Scientist: A lone phenylalanine sits in a loop at a site otherwise crowded with arginines. The target is a transcriptional regulator from Pseudonocardia, possibly just one domain of it, and the binder is an 86-residue minibinder.

Target: MTRDDRFFLRDVQDVKHIFGDKWTIPVMVALAGGPMRRSEILTTVDSYSINANWPGKATGLHDSILTRTLRKMVAEGLVTRQELPDAFPRHVRYELRPEALDFLGRVRQVVGWSSDNAHVVANAQEFHRLHNGEQDACAHEECDLPASH

Starting binder: GLEEGIEIIFKLLNGEISDKEFAKQMEKLGDKLSKEDIKLLIKIANEAYEKAIKLAKEAGDEIKADLYDDQKYDAIETLAEILQAQ

This is the structural model for those sequences.
């Protein structure tokens, strides 16, 4: 194990902890088009149907989950919550920070791998269908697949 | 009328309808509401949500308090848009 591999793997974990939640990137995509109020974020993200190609329960974005997601993103400095303007009525808007917008640009390049390797994606989707897996984990840890797999 | 508007506000607060459905129902009702009715609905919405926020905070439910705060602003903005369209 080299020192470079250790730091790379720690960076990977950092990225996973910040951006790995189910709804974080979809919320970032919605906000990339400009500031939005919470109800617009909810409607926009729900319209994306992000799990349409994957088997399993397709749960939409719920109010409490969006609130938790936005609280985390604000606390991490990815999003700001602003009250605008001082005139009636006041508007509350969430706005994507430049650091988050930069990450989105990098992710768009990385997900090109998916379209370049559609056969791998199709195999993964079929595997999940046969094993009722959840989107972000091998169903074998939550299903009855033996640990010897 | 005004009574229907109050019911729609509490349906949103209680989670019985979405923000999108709230806007649709209020816009449909707005043609039958006077400017004074809409101003009263704004006051009622503000008061109902402020009470709900206070109760959520007292119960230690910060997620619910934040949700209600956002919904309050969104609901009042929707009502204000209807008022300005009158």
């Amino acid at each position: 194990m080299t020192r470079d591999d250790r730091f790379f793997l720690r960076d990977v974990q950092d990225v996973k902890h910040i951006f790995g939640d189910k709804w974080t990137i979809p919320v970032m995509v919605a906000l990339a088009g400009g500031p939005m109020r919470r109800s617009e974020i909810l409607t926009t993200v729900d319209s994306y149907s992000i799990n349409a190609n994957w088997p399993g329960k397709a749960t939409g974005l719920h109010d409490s989950i969006l609130t938790r997601t936005l609280r985390k993103m604000v606390a991490e400095g990815l999003v700001t919550r602003q009250e605008l303007p001082d005139a009636f009525p006041r508007h509350v808007r969430y706005e994507l920070r430049p650091e988050a917008l930069d990450f989105l640009g990098r992710v768009r390049q990385v997900v090109g791998w998916s379209s370049d390797n559609a056969h791998v994606v199709a195999n993964a989707q079929e595997f999940h269908r046969l094993h009722n897996g959840e989107q972000d984990a091998c169903a074998h840890e939550e299903c009855d697949l033996p640990a010897s797999h | 009328g005004l009574e229907e508007g109050i019911e729609i506000i509490f349906k949103l607060l209680n989670g019985e309808i979405s923000d999108k459905e709230f806007a649709k129902q209020m816009e449909k009702l707005g043609d039958k509401l006077s400017k004074e009715d809409i101003k009263l609905l704004i006051k009622i919405a503000n008061e109902a949500y402020e009470k709900a926020i206070k109760l959520a905070k007292e119960a230690g439910d910060e997620i619910k308090a934040d949700l209600y705060d956002d919904q309050k602003y969104d609901a009042i903005e929707t009502l204000a848009e209807i008022l300005q369209a009158q």

Colleague: That is target F88, and the binder meets the site mainly through helix 4. All structures and outcomes here are predicted, and none rests on measured binding.

Scientist: Take I63H+Y73H, both in helix 4. Binder I63 lies against target S64, T67, R68 and R71, and Y73 against target R90 and V92.

Colleague: The calculation disfavors this mutant. H63 only grazes target R68, H73 keeps just V92, and binder D70 loses its bonds to target R81 and Y94. Histidine probably covers these surfaces less well.

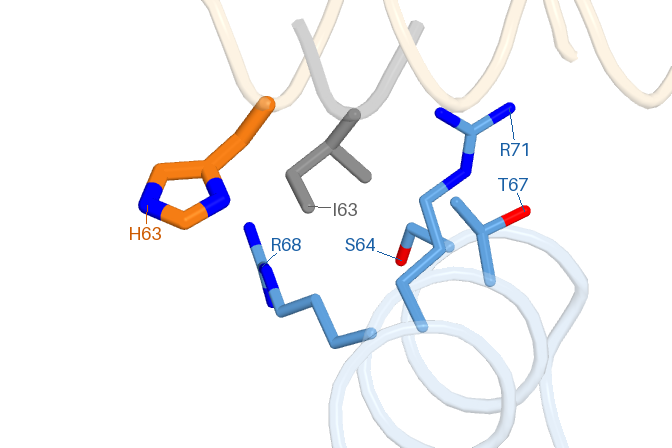
I63H beside target S64, T67, R68 and R71, with the old side chain gray, the new one orange and target residues blue. Throughout, dashed lines are the polar contacts of just the one model drawn; the text goes by what most predictions agree on, which may be fewer bonds.

Scientist: What about K20L+I63L+D66N+E77F? Besides I63, this replaces K20, which has no steady contact, D66, salt-bridged to target R71, and E77, salt-bridged to target R37 and R93.

Colleague: A much weaker binder is expected. L63 retains only target R68, N66 hydrogen-bonds to R71, and F77 rests on R37, P89 and H91. Losing those salt bridges may hurt, though no replacement is isolated.

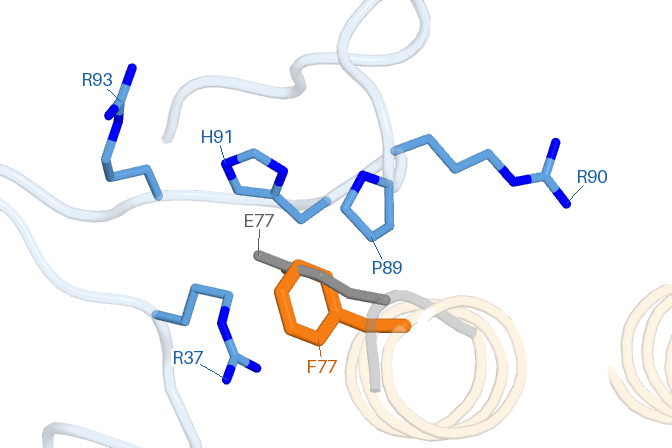
E77F with target R37, P89, R90, H91 and R93.

Scientist: And I42L+Y73N? Binder I42, in helix 3, touches target F88, while Y73 covers target R90 and V92.

Colleague: It is strongly disfavored by the calculation, which finds no reliable binding pose. Small, polar asparagine plausibly cannot substitute for the ring, but I42L may contribute.

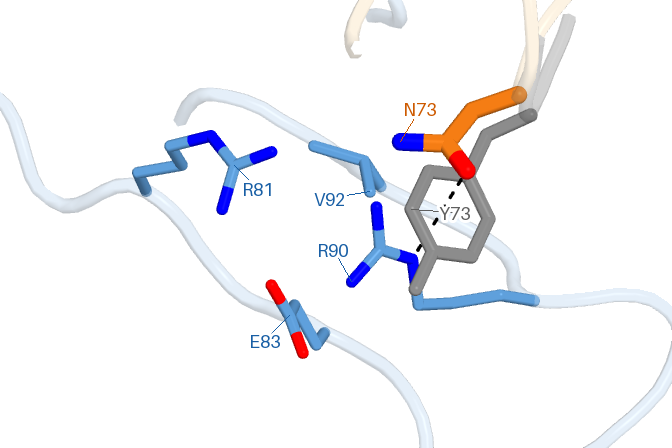
Y73N near target R81, E83, R90 and V92.

Scientist: How does K20A+K24R+L40E+I76V fare? Of these binder residues, only I76 reaches the target, brushing P89.

Colleague: Predicted binding is about the same, so the start remains the current lead. V76 still brushes target P89 and the others stay clear, which likely explains the tolerance.

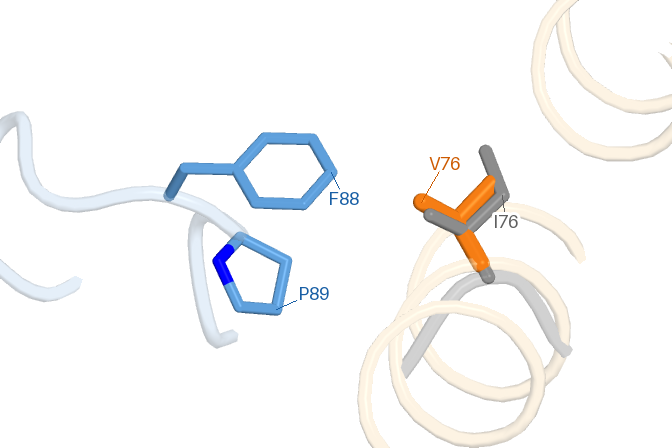
I76V beside target F88 and P89.

Scientist: Consider K20F+I63V+D66Y+D69N. Binder K20 is free, I63 covers the target helix around T67, and D66 and D69 pair with target R71 and R81, respectively.

Colleague: This should be a weaker binder, by the prediction. Y66 spreads over target T67, R71 and R81 and hydrogen-bonds to Y94, but V63 covers less and N69 scarcely reaches R81. The added aromatic surface apparently fails to offset the lost packing and charge pairing.

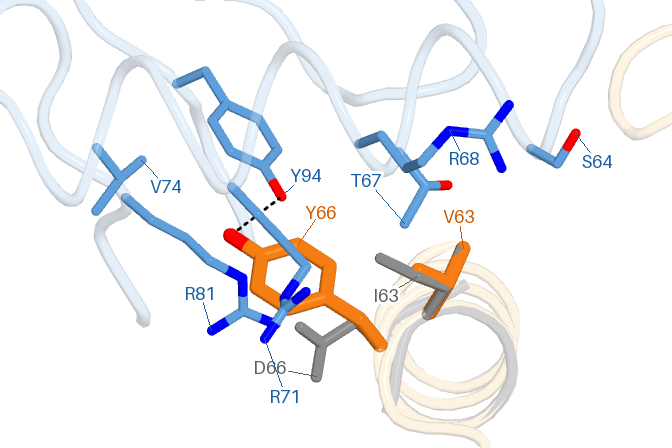
I63V and D66Y among target S64, T67, R68, R71, R81 and Y94.

Scientist: What of D19E+L67K+D74N+E77M? Binder D19, in helix 2, touches target S39, and L67 lies on target R38 and D63. D74 hydrogen-bonds to target S39, and E77 pairs with R37 and R93.

Colleague: The calculation disfavors it heavily, and the pose changes. K67 gains a salt bridge to target D63 and N74 still makes hydrogen bonds, but E19 and M77 largely disengage. Removing acids while adding lysine probably suits these arginines poorly.

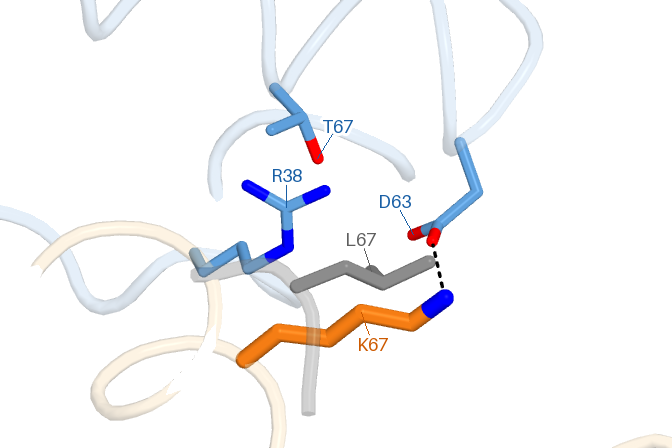
L67K with target R38, D63 and T67.

Scientist: Then there is D66A+I76A. Binder D66 has its salt bridge to target R71, and I76 skims target P89.

Colleague: This mutant is expected to be a stronger binder and becomes the current lead. A66 still touches target R71, and A76 settles against P89. Binder Y73 gains a hydrogen bond to target E83, and binder E81 a salt bridge to R37. Smaller side chains may let helix 4 seat better, and the R71 bridge appears dispensable.

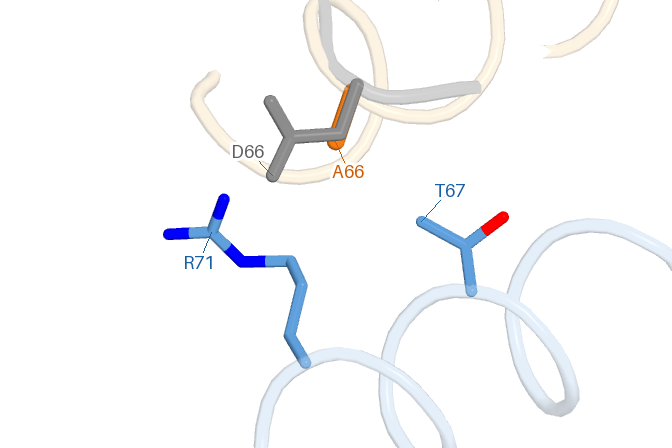
D66A beside target T67 and R71.

Scientist: On that lead, what does K24R+A52G do? Neither binder position, in helices 2 and 3, holds a target contact.

Colleague: The calculation shows no real preference, so the lead stands. Both new residues also stay off the interface.

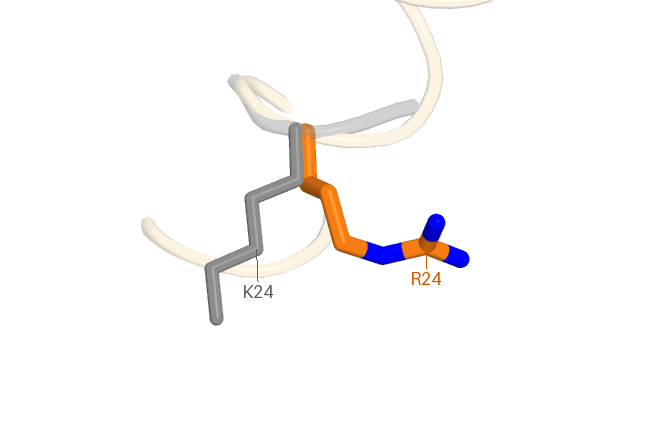
K24R, with no target residue close enough to draw.

Scientist: What happens with D70Q+D74N? Binder D70 bonds to target R81 and Y94. In this lead, D74 pairs with target R37 and R38 and hydrogen-bonds to the S39 backbone.

Colleague: Far weaker binding is predicted, with no dependable pose. Amides can hydrogen-bond but cannot form salt bridges, so charge probably matters at one or both positions.

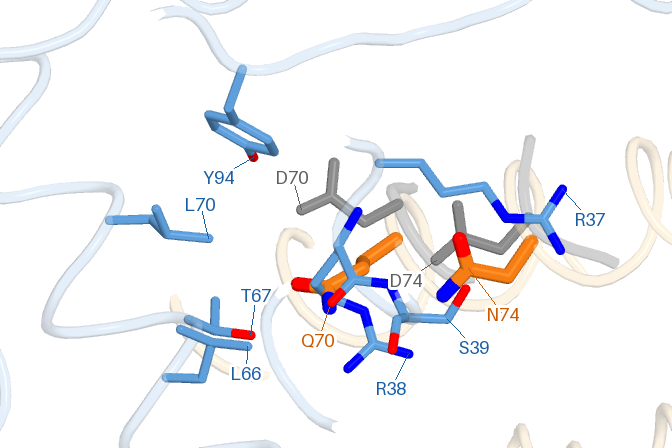
D70Q and D74N, laid onto the earlier pose, near target R37, R38, S39 and Y94.

Scientist: And D31P+N46E+D69E+T78D? Binder D31 and N46 lack steady contacts, D69 pairs with target R81, and T78 hydrogen-bonds to target R37.

Colleague: It is favored by the calculation, and all four replacements carry forward into the current lead. D78 forms a salt bridge with target R37, and binder D74 gains a backbone hydrogen bond there, while binder E81 loses its bridge. E69 gives up target R81 and sits near the like-charged E83, and P31 and E46 remain unengaged. D78 is a plausible source of the gain, but is not isolated.

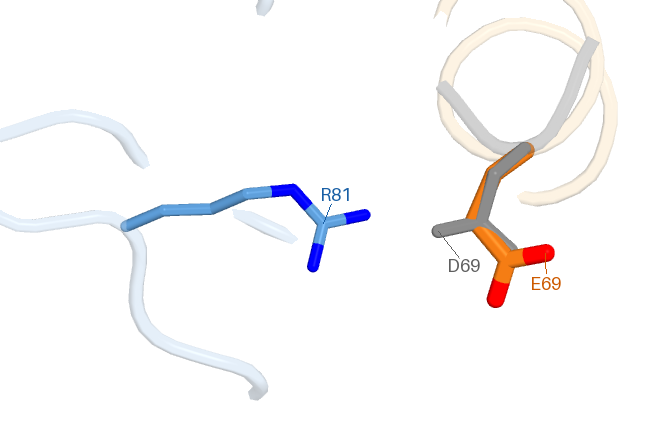
D69E beside target R81.

Scientist: How about D19E+E77D? Binder D19 now pairs with target R38, and E77 with target R37 and R93.

Colleague: Both keep their charge, yet the mutant is expected to be a far weaker binder. E19 retains its contacts. D77 holds target R37 and hydrogen-bonds to H91 but loses R93, and binder D74 loses its bridge to R38. Aspartate may be too short to span R37 and R93.

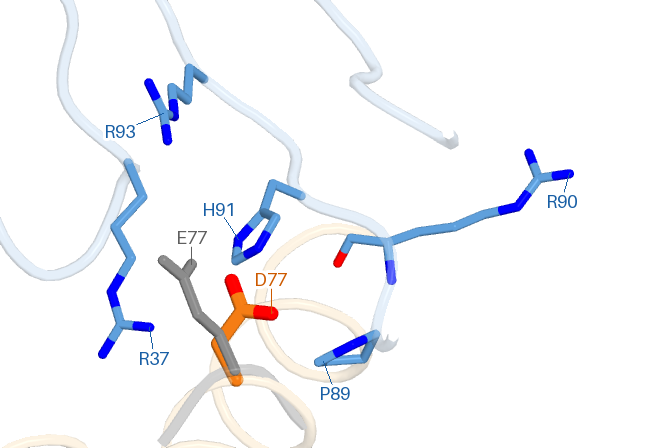
E77D among target R37, P89, R90, H91 and R93.

Scientist: What about K24R+K39L? Neither binder lysine has a lasting target contact.

Colleague: Expected binding hardly moves, and the lead is kept. Binder L39, in helix 3, just reaches target F88, apparently too lightly to matter.

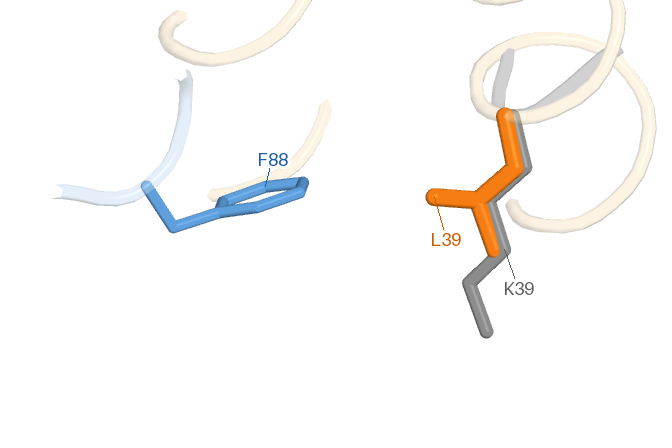
K39L beside target F88.

Scientist: Take E46Q+E62A+D70M+E77K. Binder E46 is free and E62 grazes target R71. D70 bonds to target R81 and Y94, and E77 to R37 and R93.

Colleague: The calculation sharply disfavors this one and yields no trustworthy pose. Methionine cannot reproduce D70's polar bonds, and K77 would put positive charge beside arginines, though the blame cannot be divided.

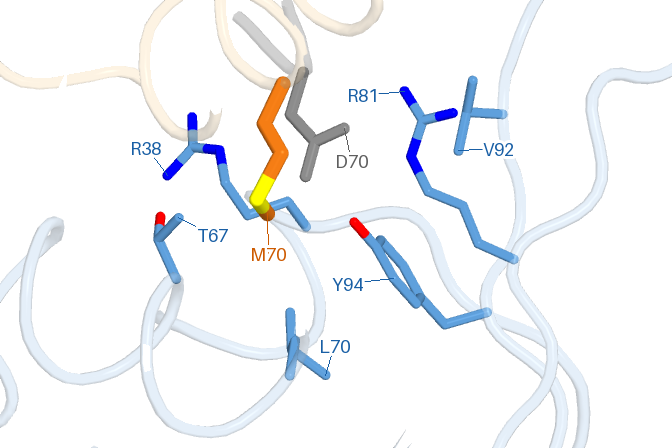
D70M, laid onto the earlier pose, near target R38, R81, V92 and Y94.

Scientist: And E46F+E77D? Again binder E46 has no steady partner, while E77 spans target R37 and R93.

Colleague: A weaker binder is expected. F46 finds no contact, D77 again misses target R93, and binder Y73 loses its hydrogen bond to target E83. That supports a need for glutamate's reach, although E77D never appears alone.

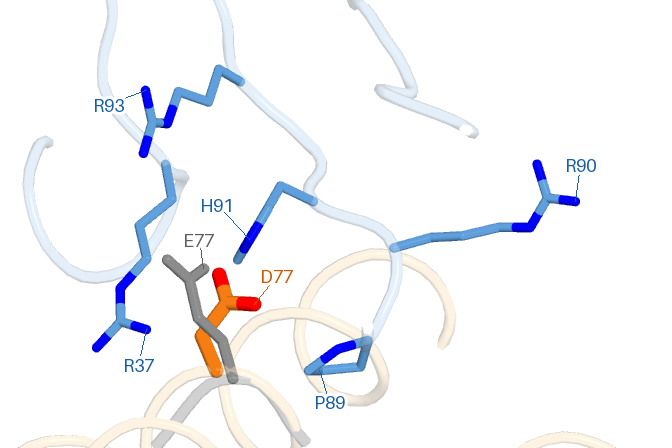
E77D with target R37, P89, R90, H91 and R93.

Scientist: What does E69Q+Y73M give? Binder E69 sits near target E83. Y73 hydrogen-bonds to that same glutamate and covers target R90, H91 and V92.

Colleague: It is disfavored by the calculation. Q69 removes the like-charge pairing but only skims target R81 and E83. M73 keeps R90 and V92 while losing H91 and the hydrogen bond, suggesting that hydrophobic bulk alone falls short.

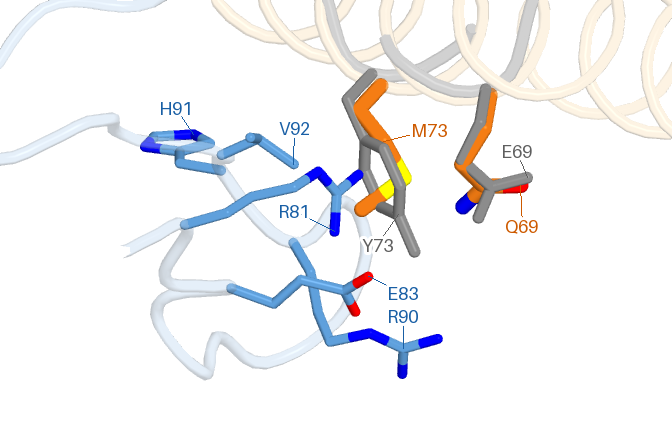
Y73M and E69Q among target R81, E83, R90, H91 and V92.

Scientist: Consider E69H+Y73L+E77R+D78N. Binder E69 neighbors target E83, and Y73 bonds to it. E77 and D78 both pair with target R37, and E77 with R93 too.

Colleague: The prediction is for a much weaker binder, without a credible pose. Target R37 would lose acidic partners and face another arginine, and leucine lacks tyrosine's ring and hydroxyl. Either could be responsible.

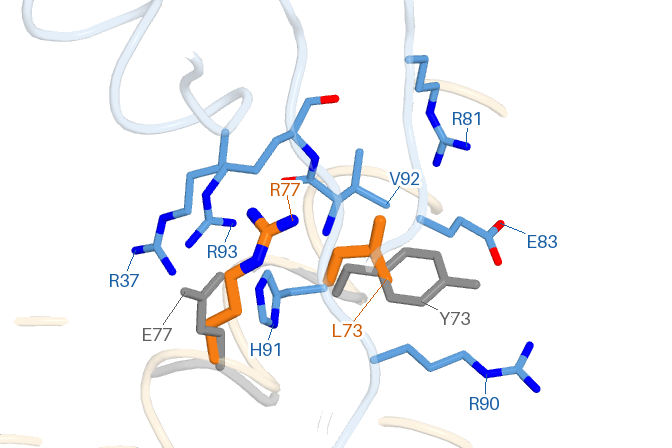
Y73L and E77R, laid onto the earlier pose, near target R37, E83, R90, V92 and R93.

Scientist: How does Y73F+D78E compare? Binder Y73 hydrogen-bonds to target E83, and D78 pairs with target R37.

Colleague: The calculation disfavors it. E78 keeps the salt bridge, and F73 touches target E83, R90 and V92 but cannot make the hydrogen bond. Binder D74 also loses its backbone bond to R37. The missing hydroxyl is a likely cost, though E78's extra length may matter too.

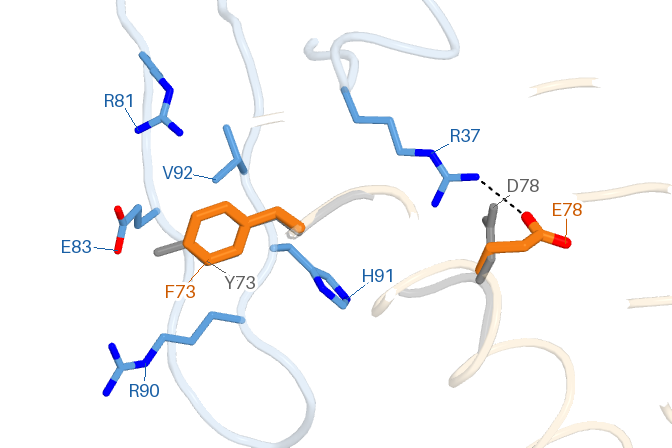
Y73F and D78E among target R37, R81, E83, R90, H91 and V92.

Scientist: And E46K+E62V? Binder E46, in helix 3, has no steady contact, and E62, in helix 4, only brushes target R71.

Colleague: This mutant is expected to bind far more weakly. K46 grazes target P89 and V62 grazes R71, so the contacts do not explain it. A more positive binder may be less attracted to this arginine-rich site.

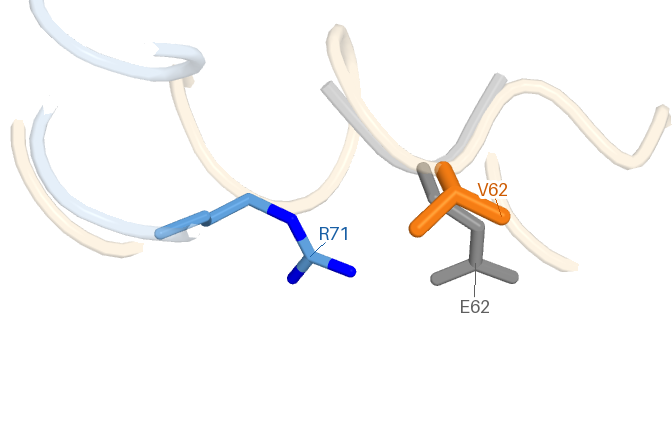
E62V beside target R71.

Scientist: Which design is best overall?

Colleague: The current lead, carrying D31P+N46E+D66A+D69E+I76A+T78D. It is strongly favored over the start by the calculation, and its interface is predicted with confidence.

Final binder: GLEEGIEIIFKLLNGEISDKEFAKQMEKLGPKLSKEDIKLLIKIAEEAYEKAIKLAKEAGDEIKAALYEDQKYDAAEDLAEILQAQ

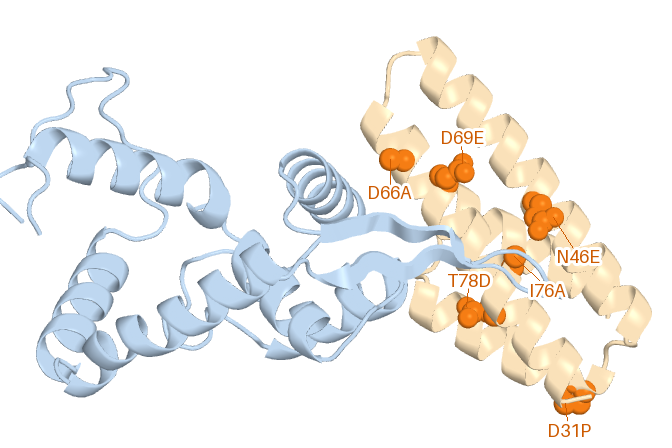
The whole final complex, with the target pale blue, the binder pale orange and side chains that differ from the start as orange spheres.

Scientist: So what does this target want from a binder?

Colleague: The predictions favor a helix presenting well-placed acids. Binder D70 engages target R81 and Y94, and D74 engages target R37, R38 and S39. Glutamate at binder position 77 spans target R37 and R93, while binder D78 adds to R37 and D19 pairs with R38.

They also favor tyrosine at binder position 73, with its ring on target R90, H91 and V92 and its hydroxyl toward E83. Hydrophobic binder I63 and L67 cover the target helix around T67, and small alanines at 66 and 76 fit against target R71 and P89.

Most of this is inferred from combined replacements. On that evidence, avoid neutralizing binder D70 or D74, shortening E77 or reversing its charge, replacing Y73, and making peripheral positions 46 and 62 more positive.